Binding a nanobody to a bacterial nucleoid-associated protein

The chemical problem at this site is that it offers a strand studded with glutamates, a small polar loop and the flank of a helix. Charged and polar groups like these are comfortable in water, so a binder must replace whatever water it strips away. Our target is a bacterial nucleoid-associated protein, and our binder is a nanobody. Every structure and binding effect here is a model's prediction, not a measurement.

The target: MSILDQGKMLLKAKQMQKELKNIEVEAQSGDGSITVVVNGEMHLKELTLDESFLKPENKRQLEKNIQQTISEAMSRAQAITAEKTREIMKGMNLNIPGL

The starting nanobody: QVQLVESGGGLVQAGGSLRLSCAASGRTFSDYVMGWFRQAQGKEREFVATITPGDGTTYYTNSVKGRFTISRDDATNTVYLQMNSLKPEDTAIYYCAARLGLRVRPKGQGRGVDYWGQGTQVTVSS

A model of the two together, with the target as the first chain:
Amino acid sequence: MSILDQGKMLLKAKQMQKELKNIEVEAQSGDGSITVVVNGEMHLKELTLDESFLKPENKRQLEKNIQQTISEAMSRAQAITAEKTREIMKGMNLNIPGL
Amino acid sequence: QVQLVESGGGLVQAGGSLRLSCAASGRTFSDYVMGWFRQAQGKEREFVATITPGDGTTYYTNSVKGRFTISRDDATNTVYLQMNSLKPEDTAIYYCAARLGLRVRPKGQGRGVDYWGQGTQVTVSS
Repeated sequence: MSILDQGKMLLKAKQMQKELKNIEVEAQSGDGSITVVVNGEMHLKELTLDESFLKPENKRQLEKNIQQTISEAMSRAQAITAEKTREIMKGMNLNIPGL
Repeated sequence: QVQLVESGGGLVQAGGSLRLSCAASGRTFSDYVMGWFRQAQGKEREFVATITPGDGTTYYTNSVKGRFTISRDDATNTVYLQMNSLKPEDTAIYYCAARLGLRVRPKGQGRGVDYWGQGTQVTVSS
């Protein structure tokens, strides 16, 4: 592998990282108490709680909903990342210069 | 045209039962979280029950647990709320709602749109 080939692969990796940052998964808990946003790099970008659920008796329910909703959002983001990575790798294998 | 239409409300004595139906048209909601919310006169709208797509996991506000049962029939695009052991405190306008519980979006796009019905009145007399 040449130094030029290594540079092209690094540029492609950076482009993929930029694309993953621009994909977001918005997920809401089943009861609507929690909304989260996770990006394609698995960063939690947003967590919003419904004020009507902010009561002491809801503590356990909110904790479980937060954990479950984040887990669901991250699982979907991982699936999108895997699919996008396969598309990029397939394109690299099928790309013919000048076509 | 997308519509959620509730039916089955009415006047019932305390201790009685009602079954609400919500017929959806104009699109399929099989991938949506379906739910029921209610608003009593002079109060804010509150969550009552939801049911997830696929596995059909249900959620209830505490005051209705054990008395209300939410269900869905994706073949007919309909969601139900079986209300048993009704109390005067259950008196409200009941709204059907649909929301996409998980959405993929580009960075910077706003939240998705929820769908709401017009509501059906439930009145529980003592």

Numbering runs sequentially along each chain, not by an antibody convention. The binder's third variable loop, CDR3, pairs its backbone with the target from Asn22 to Gln28, while CDR2 and framework Phe47 meet the target's Gly30 and Asp31. Swaps are always in the binder, and each trial modifies the template, the best design so far.

Trial 1. Carrying tyrosine in place of Gly101 and lysine in place of Arg105, the nanobody is probably a weaker binder than the template. In CDR3, Gly101 makes a backbone hydrogen bond with the target's Gln28, while Arg105 forms salt bridges with Glu24 and Glu26. Lysine may span those acids less well than arginine's broad head, but the variant has no dependable pose to check.

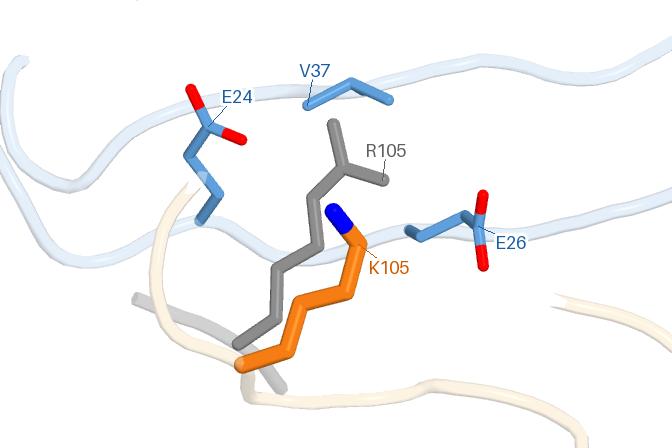
Lysine in place of Arg105 beside Glu24, Glu26 and Val37, with the old side chain gray, the new one orange and target residues blue. Each close-up shows one of several predicted models, with close polar atoms joined by dashes; only those that persist from model to model count as bonds in the text.

Trial 2. With glutamine in place of Leu102 and threonine in place of Val104, the predicted interaction loses strength. These CDR3 residues supply nonpolar contact, Leu102 with the target's Val25 and Arg76, and Val104 with Ile80. The new contacts are uncertain, but polar groups plausibly cost more to bury there.

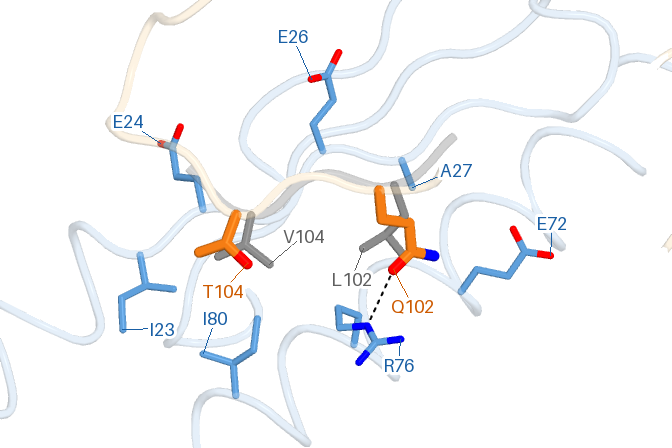
Glutamine in place of Leu102 and threonine in place of Val104, near the target's Arg76 and Ile80.

Trial 3. Glutamate in place of Pro106 and aspartate in place of Gly112 are predicted to leave binding about unchanged. Both CDR3 positions only graze the target, and Asp112 makes no lasting contact. The binder's Arg111 gains a salt bridge with Glu26 but leaves Thr35, and Arg105 loses some packing, so the changes may cancel. The template stays.

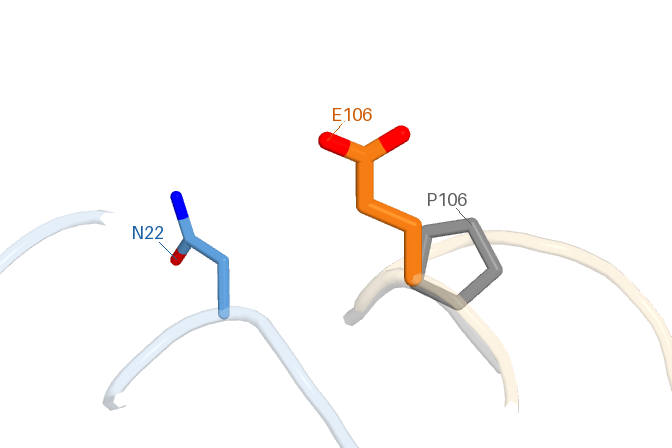
Glutamate in place of Pro106, near the target's Asn22.

Trial 4. Histidine in place of Tyr59 and lysine in place of Arg99 shift predicted binding unfavorably. Tyr59, in CDR2, rests on the target's Gly30 and Asp31, and Arg99, in CDR3, hydrogen bonds to Gln28 and the Gly30 backbone. No reliable pose emerges; a smaller ring or fewer hydrogen bond donors could loosen the hold on this loop.

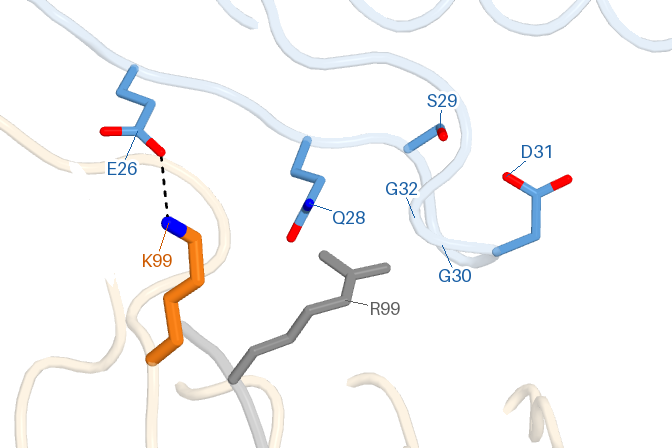
Lysine in place of Arg99, beside the target's Gln28, Gly30 and Asp31.

Trial 5. With arginine in place of Lys107 and asparagine in place of Arg111, the computed affinity falls. Lys107 lies against the target's Asn22 and Glu24 at one end of the CDR3 pairing, and Arg111 against Glu26 and Thr35. Asparagine gives up both length and charge, though without a trustworthy pose either swap could be responsible.

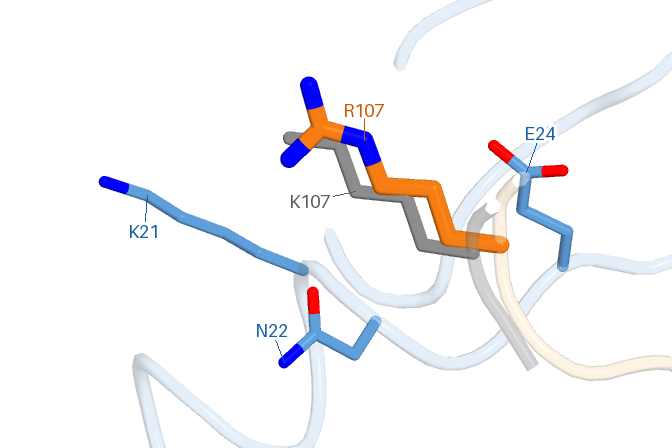
Arginine in place of Lys107, near the target's Lys21, Asn22 and Glu24.

Trial 6. Introducing histidine in place of Leu102 and aspartate in place of Gly110 is expected to impair binding. The model cannot place this variant with confidence. Histidine puts a polar ring where leucine meets the target's Val25 and Arg76, and aspartate puts an acid at a CDR3 position that brushes Glu26. Either could be costly.

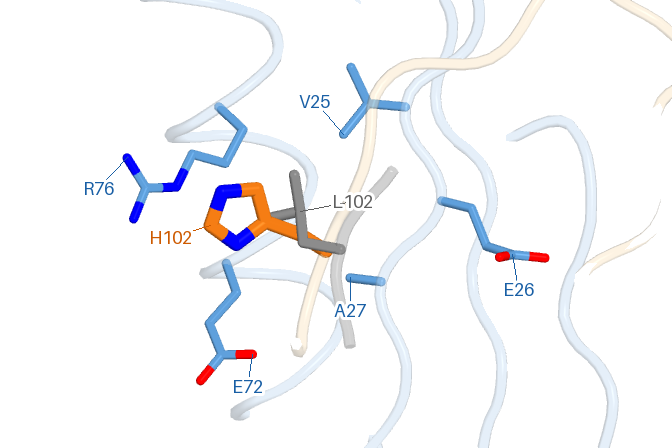
Histidine in place of Leu102, near the target's Val25 and Arg76.

Trial 7. Carrying isoleucine in place of Gly101 and aspartate in place of Leu102, the nanobody probably binds more weakly than the template. You might expect aspartate to pair with the target's Arg76, but no convincing pose appears. Leucine's value may lie in its hydrocarbon surface, although the added bulk at 101 clouds that reading.

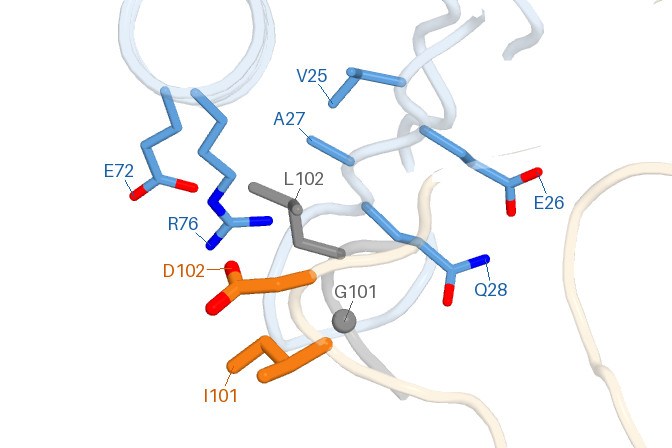
Isoleucine in place of Gly101 and aspartate in place of Leu102, near the target's Val25, Gln28 and Arg76.

Trial 8. With serine in place of Val104 and asparagine in place of Arg111, the modelled interaction loses strength. Its geometry is unresolved, but serine offers little to replace valine's contact with the target's Ile80. Both swaps echo earlier losses, and neither is tested alone.

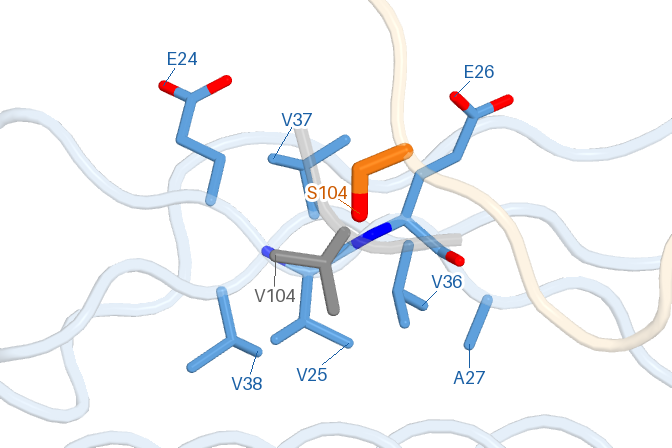
Serine in place of Val104, laid onto the earlier design's pose, with the target's Glu24, Val25 and Val37.

Trial 9. Tyrosine in place of Arg103 and lysine in place of Pro106 are predicted to make a better binder. Tyr103, in the middle of the CDR3 pairing, gives up arginine's salt bridge with the target's Glu26 but keeps the packing and backbone hydrogen bond. Lys106, like proline, only skims Asn22 and Glu24. That salt bridge looks dispensable, though the contacts do not explain the gain. Both swaps enter the template.

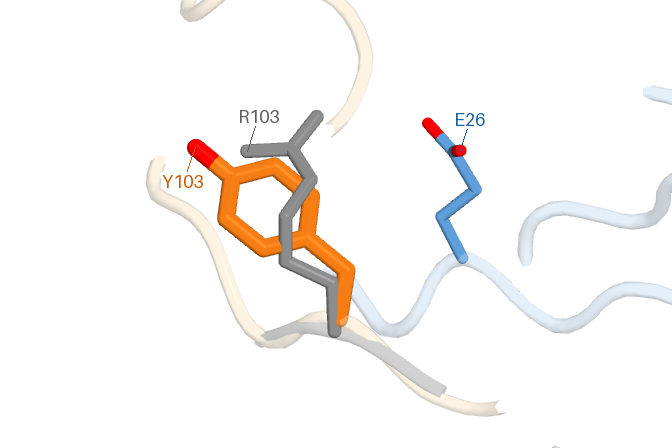
Tyrosine in place of Arg103, beside the target's Glu26.

Trial 10. Tryptophan in place of Tyr59 and glutamine in place of Arg99 shift predicted binding sharply for the worse. In this template Arg99 hydrogen bonds to the target's Gln28 and the backbone of Ser29 and Gly30, and glutamine is shorter and uncharged. Tryptophan might also fit poorly against Gly30 and Asp31. No credible pose is available to separate these possibilities.

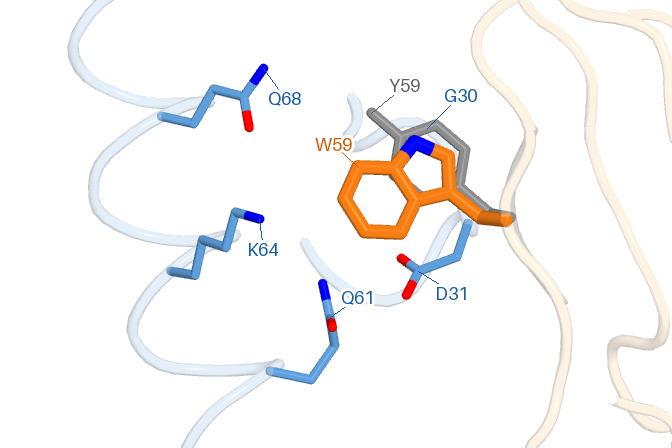
Tryptophan in place of Tyr59, laid onto the earlier design's pose, near the target's Gly30 and Asp31.

Trial 11. With lysine in place of Gly101 and isoleucine in place of Leu102, the computed affinity rises. Lys101 keeps the backbone pairing with the target's Gln28, adds a hydrogen bond to that backbone and forms a salt bridge with Glu72 on the helix. Ile102 stays against Arg76, without the contact leucine has with Ala27 in the template. Arg99 lets go of the loop backbone, so the new bridge may outweigh losses elsewhere. Both swaps are carried forward.

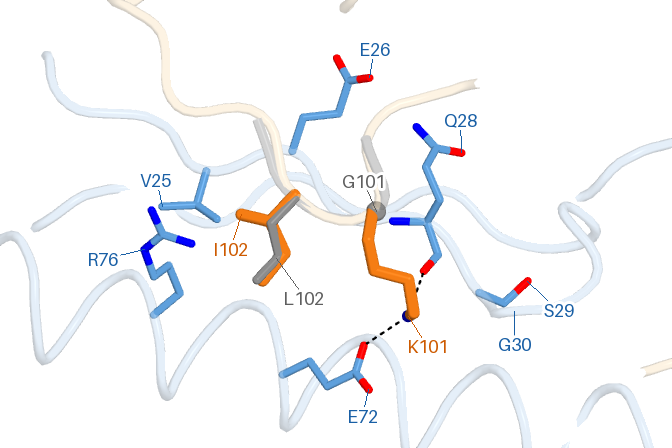
Lysine in place of Gly101 and isoleucine in place of Leu102, near the target's Gln28, Glu72 and Arg76.

Trial 12. Introducing isoleucine in place of Leu100 and arginine in place of Lys101 impairs predicted binding. Yet Arg101 reproduces lysine's bonds with the target's Gln28 and Glu72, and CDR3 position 100 hardly reaches Gln28 either way. The contacts leave this loss unexplained.

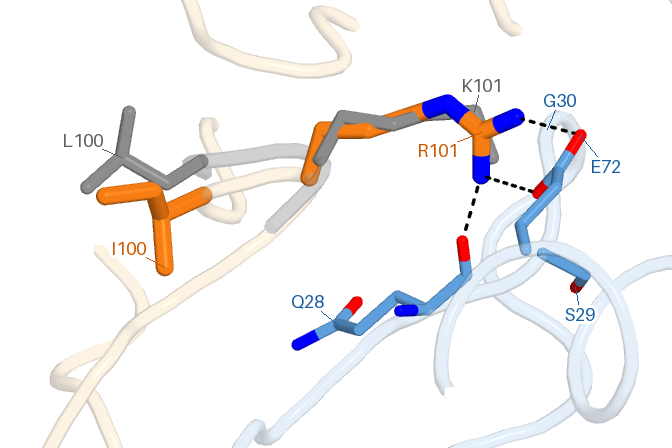
Isoleucine in place of Leu100 and arginine in place of Lys101, near the target's Gln28 and Glu72.

Trial 13. Carrying isoleucine in place of Thr52 and lysine in place of Arg111, the nanobody probably binds much as the template does. In CDR2, either side chain at 52 rests on the target's Gly30, and Lys111 is as marginal to Glu26 as arginine now is. The binder's Thr50 loses contact with Asp31, and neither swap is kept.

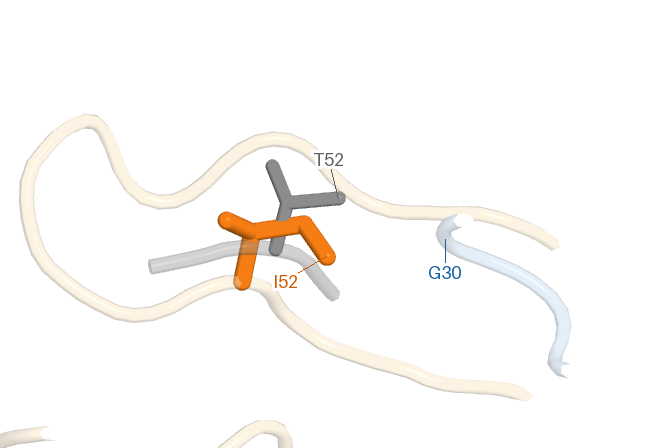
Isoleucine in place of Thr52, beside the target's Gly30.

Trial 14. With glutamate in place of Val33 and arginine in place of Lys106, the predicted interaction loses a great deal of strength, and the pose becomes uncertain. Both original residues touch the target only lightly. Since 106 accepts quite different side chains in other trials, suspicion falls on Glu33 in CDR1, which would bring a charge close to the target's Gly30.

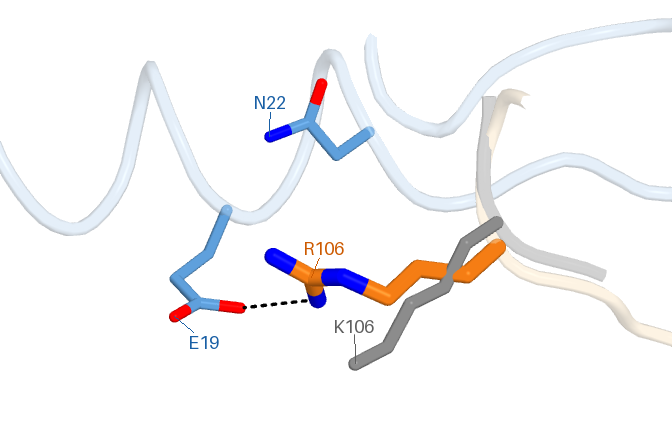
Arginine in place of Lys106, near the target's Glu19 and Asn22.

Trial 15. Valine in place of Thr50 and glutamate in place of Lys101 are predicted to make a far poorer binder. Glu101 keeps the backbone pairing with the target's Gln28, but sets a like charge beside Glu72. In CDR2, valine lacks the hydroxyl that lets Thr50 hydrogen bond to the Gly30 backbone. Both changes plausibly hurt, even though Arg99 regains its hold on the loop.

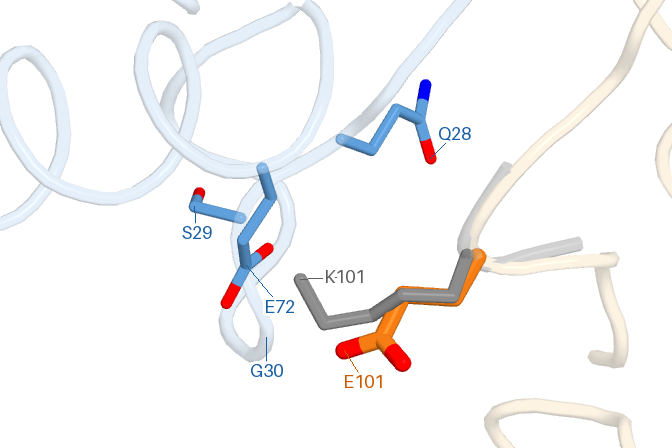
Glutamate in place of Lys101, near the target's Gln28 and Glu72.

Trial 16. Proline in place of Val113 and valine in place of Asp114 shift predicted binding favorably. Neither CDR3 position makes steady contact with the target, before or after. However, Arg99 recovers its hydrogen bonds to the backbone of Ser29 and Gly30, while Thr50 slips off Asp31. The effect seems indirect, perhaps through the shape of CDR3. Both swaps join the template.

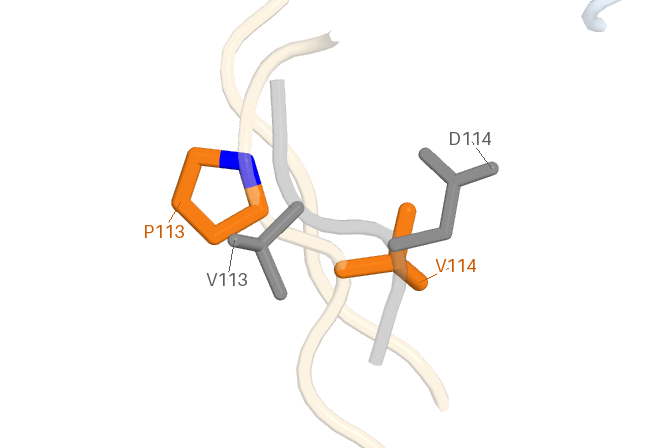
Proline in place of Val113 and valine in place of Asp114, with no target residue close enough to draw.

Trial 17. With proline in place of Val104 and isoleucine in place of Lys106, the computed affinity holds about steady. Proline, also compact and nonpolar, preserves the contact with the target's Ile80, and position 106 remains peripheral to Asn22 and Glu24. The template is retained.

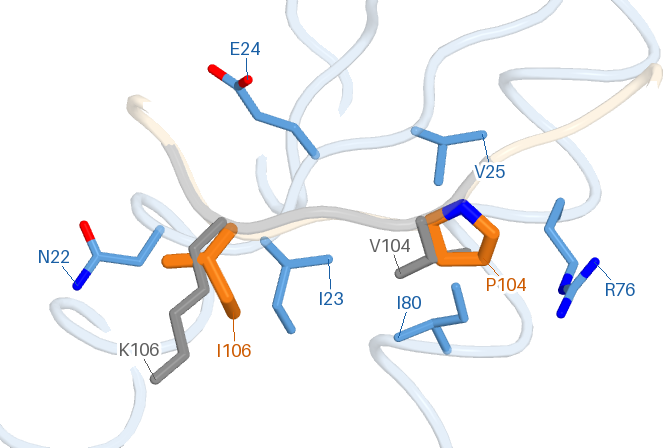
Proline in place of Val104 and isoleucine in place of Lys106, near the target's Asn22, Glu24 and Ile80.

The best design is therefore the one from trial 16, carrying Lys101, Ile102, Tyr103, Lys106, Pro113 and Val114. It is predicted to bind far better than the start, with a confidently modelled interface.

Its sequence: QVQLVESGGGLVQAGGSLRLSCAASGRTFSDYVMGWFRQAQGKEREFVATITPGDGTTYYTNSVKGRFTISRDDATNTVYLQMNSLKPEDTAIYYCAARLKIYVRKKGQGRGPVYWGQGTQVTVSS

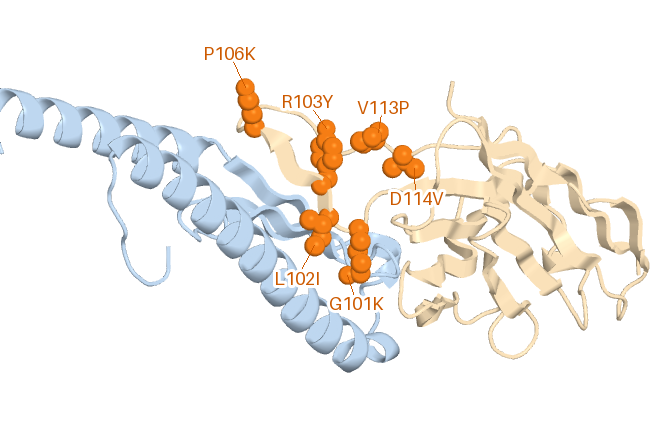
The final complex, with the target pale blue, the binder pale orange and side chains that differ from the start as orange spheres.

So what does this target want? Remembering that every swap comes with a partner, the predictions favor a CDR3 whose backbone pairs with the target through positions 101, 103, 105 and 107. They favor positive charge facing the acids, with Lys101 at Glu72, Arg105 at Glu24 and Glu26, and Arg111 reaching Glu46, while 103 can be aromatic. Toward the helix they favor nonpolar side chains: isoleucine or leucine at 102 against Arg76, and valine or proline at 104 against Ile80. The target's loop is held by the binder's Arg99 and the Thr50 hydroxyl, backed by the rings of Phe47 and Tyr59. Away from the interface, the Pro113 and Val114 pair appears to help.

The predictions argue against polar side chains at 102 and 104, acids at 101 and probably 33, and replacing Tyr59 and Arg99 together. They also caution that even swaps that preserve charge can accompany a loss.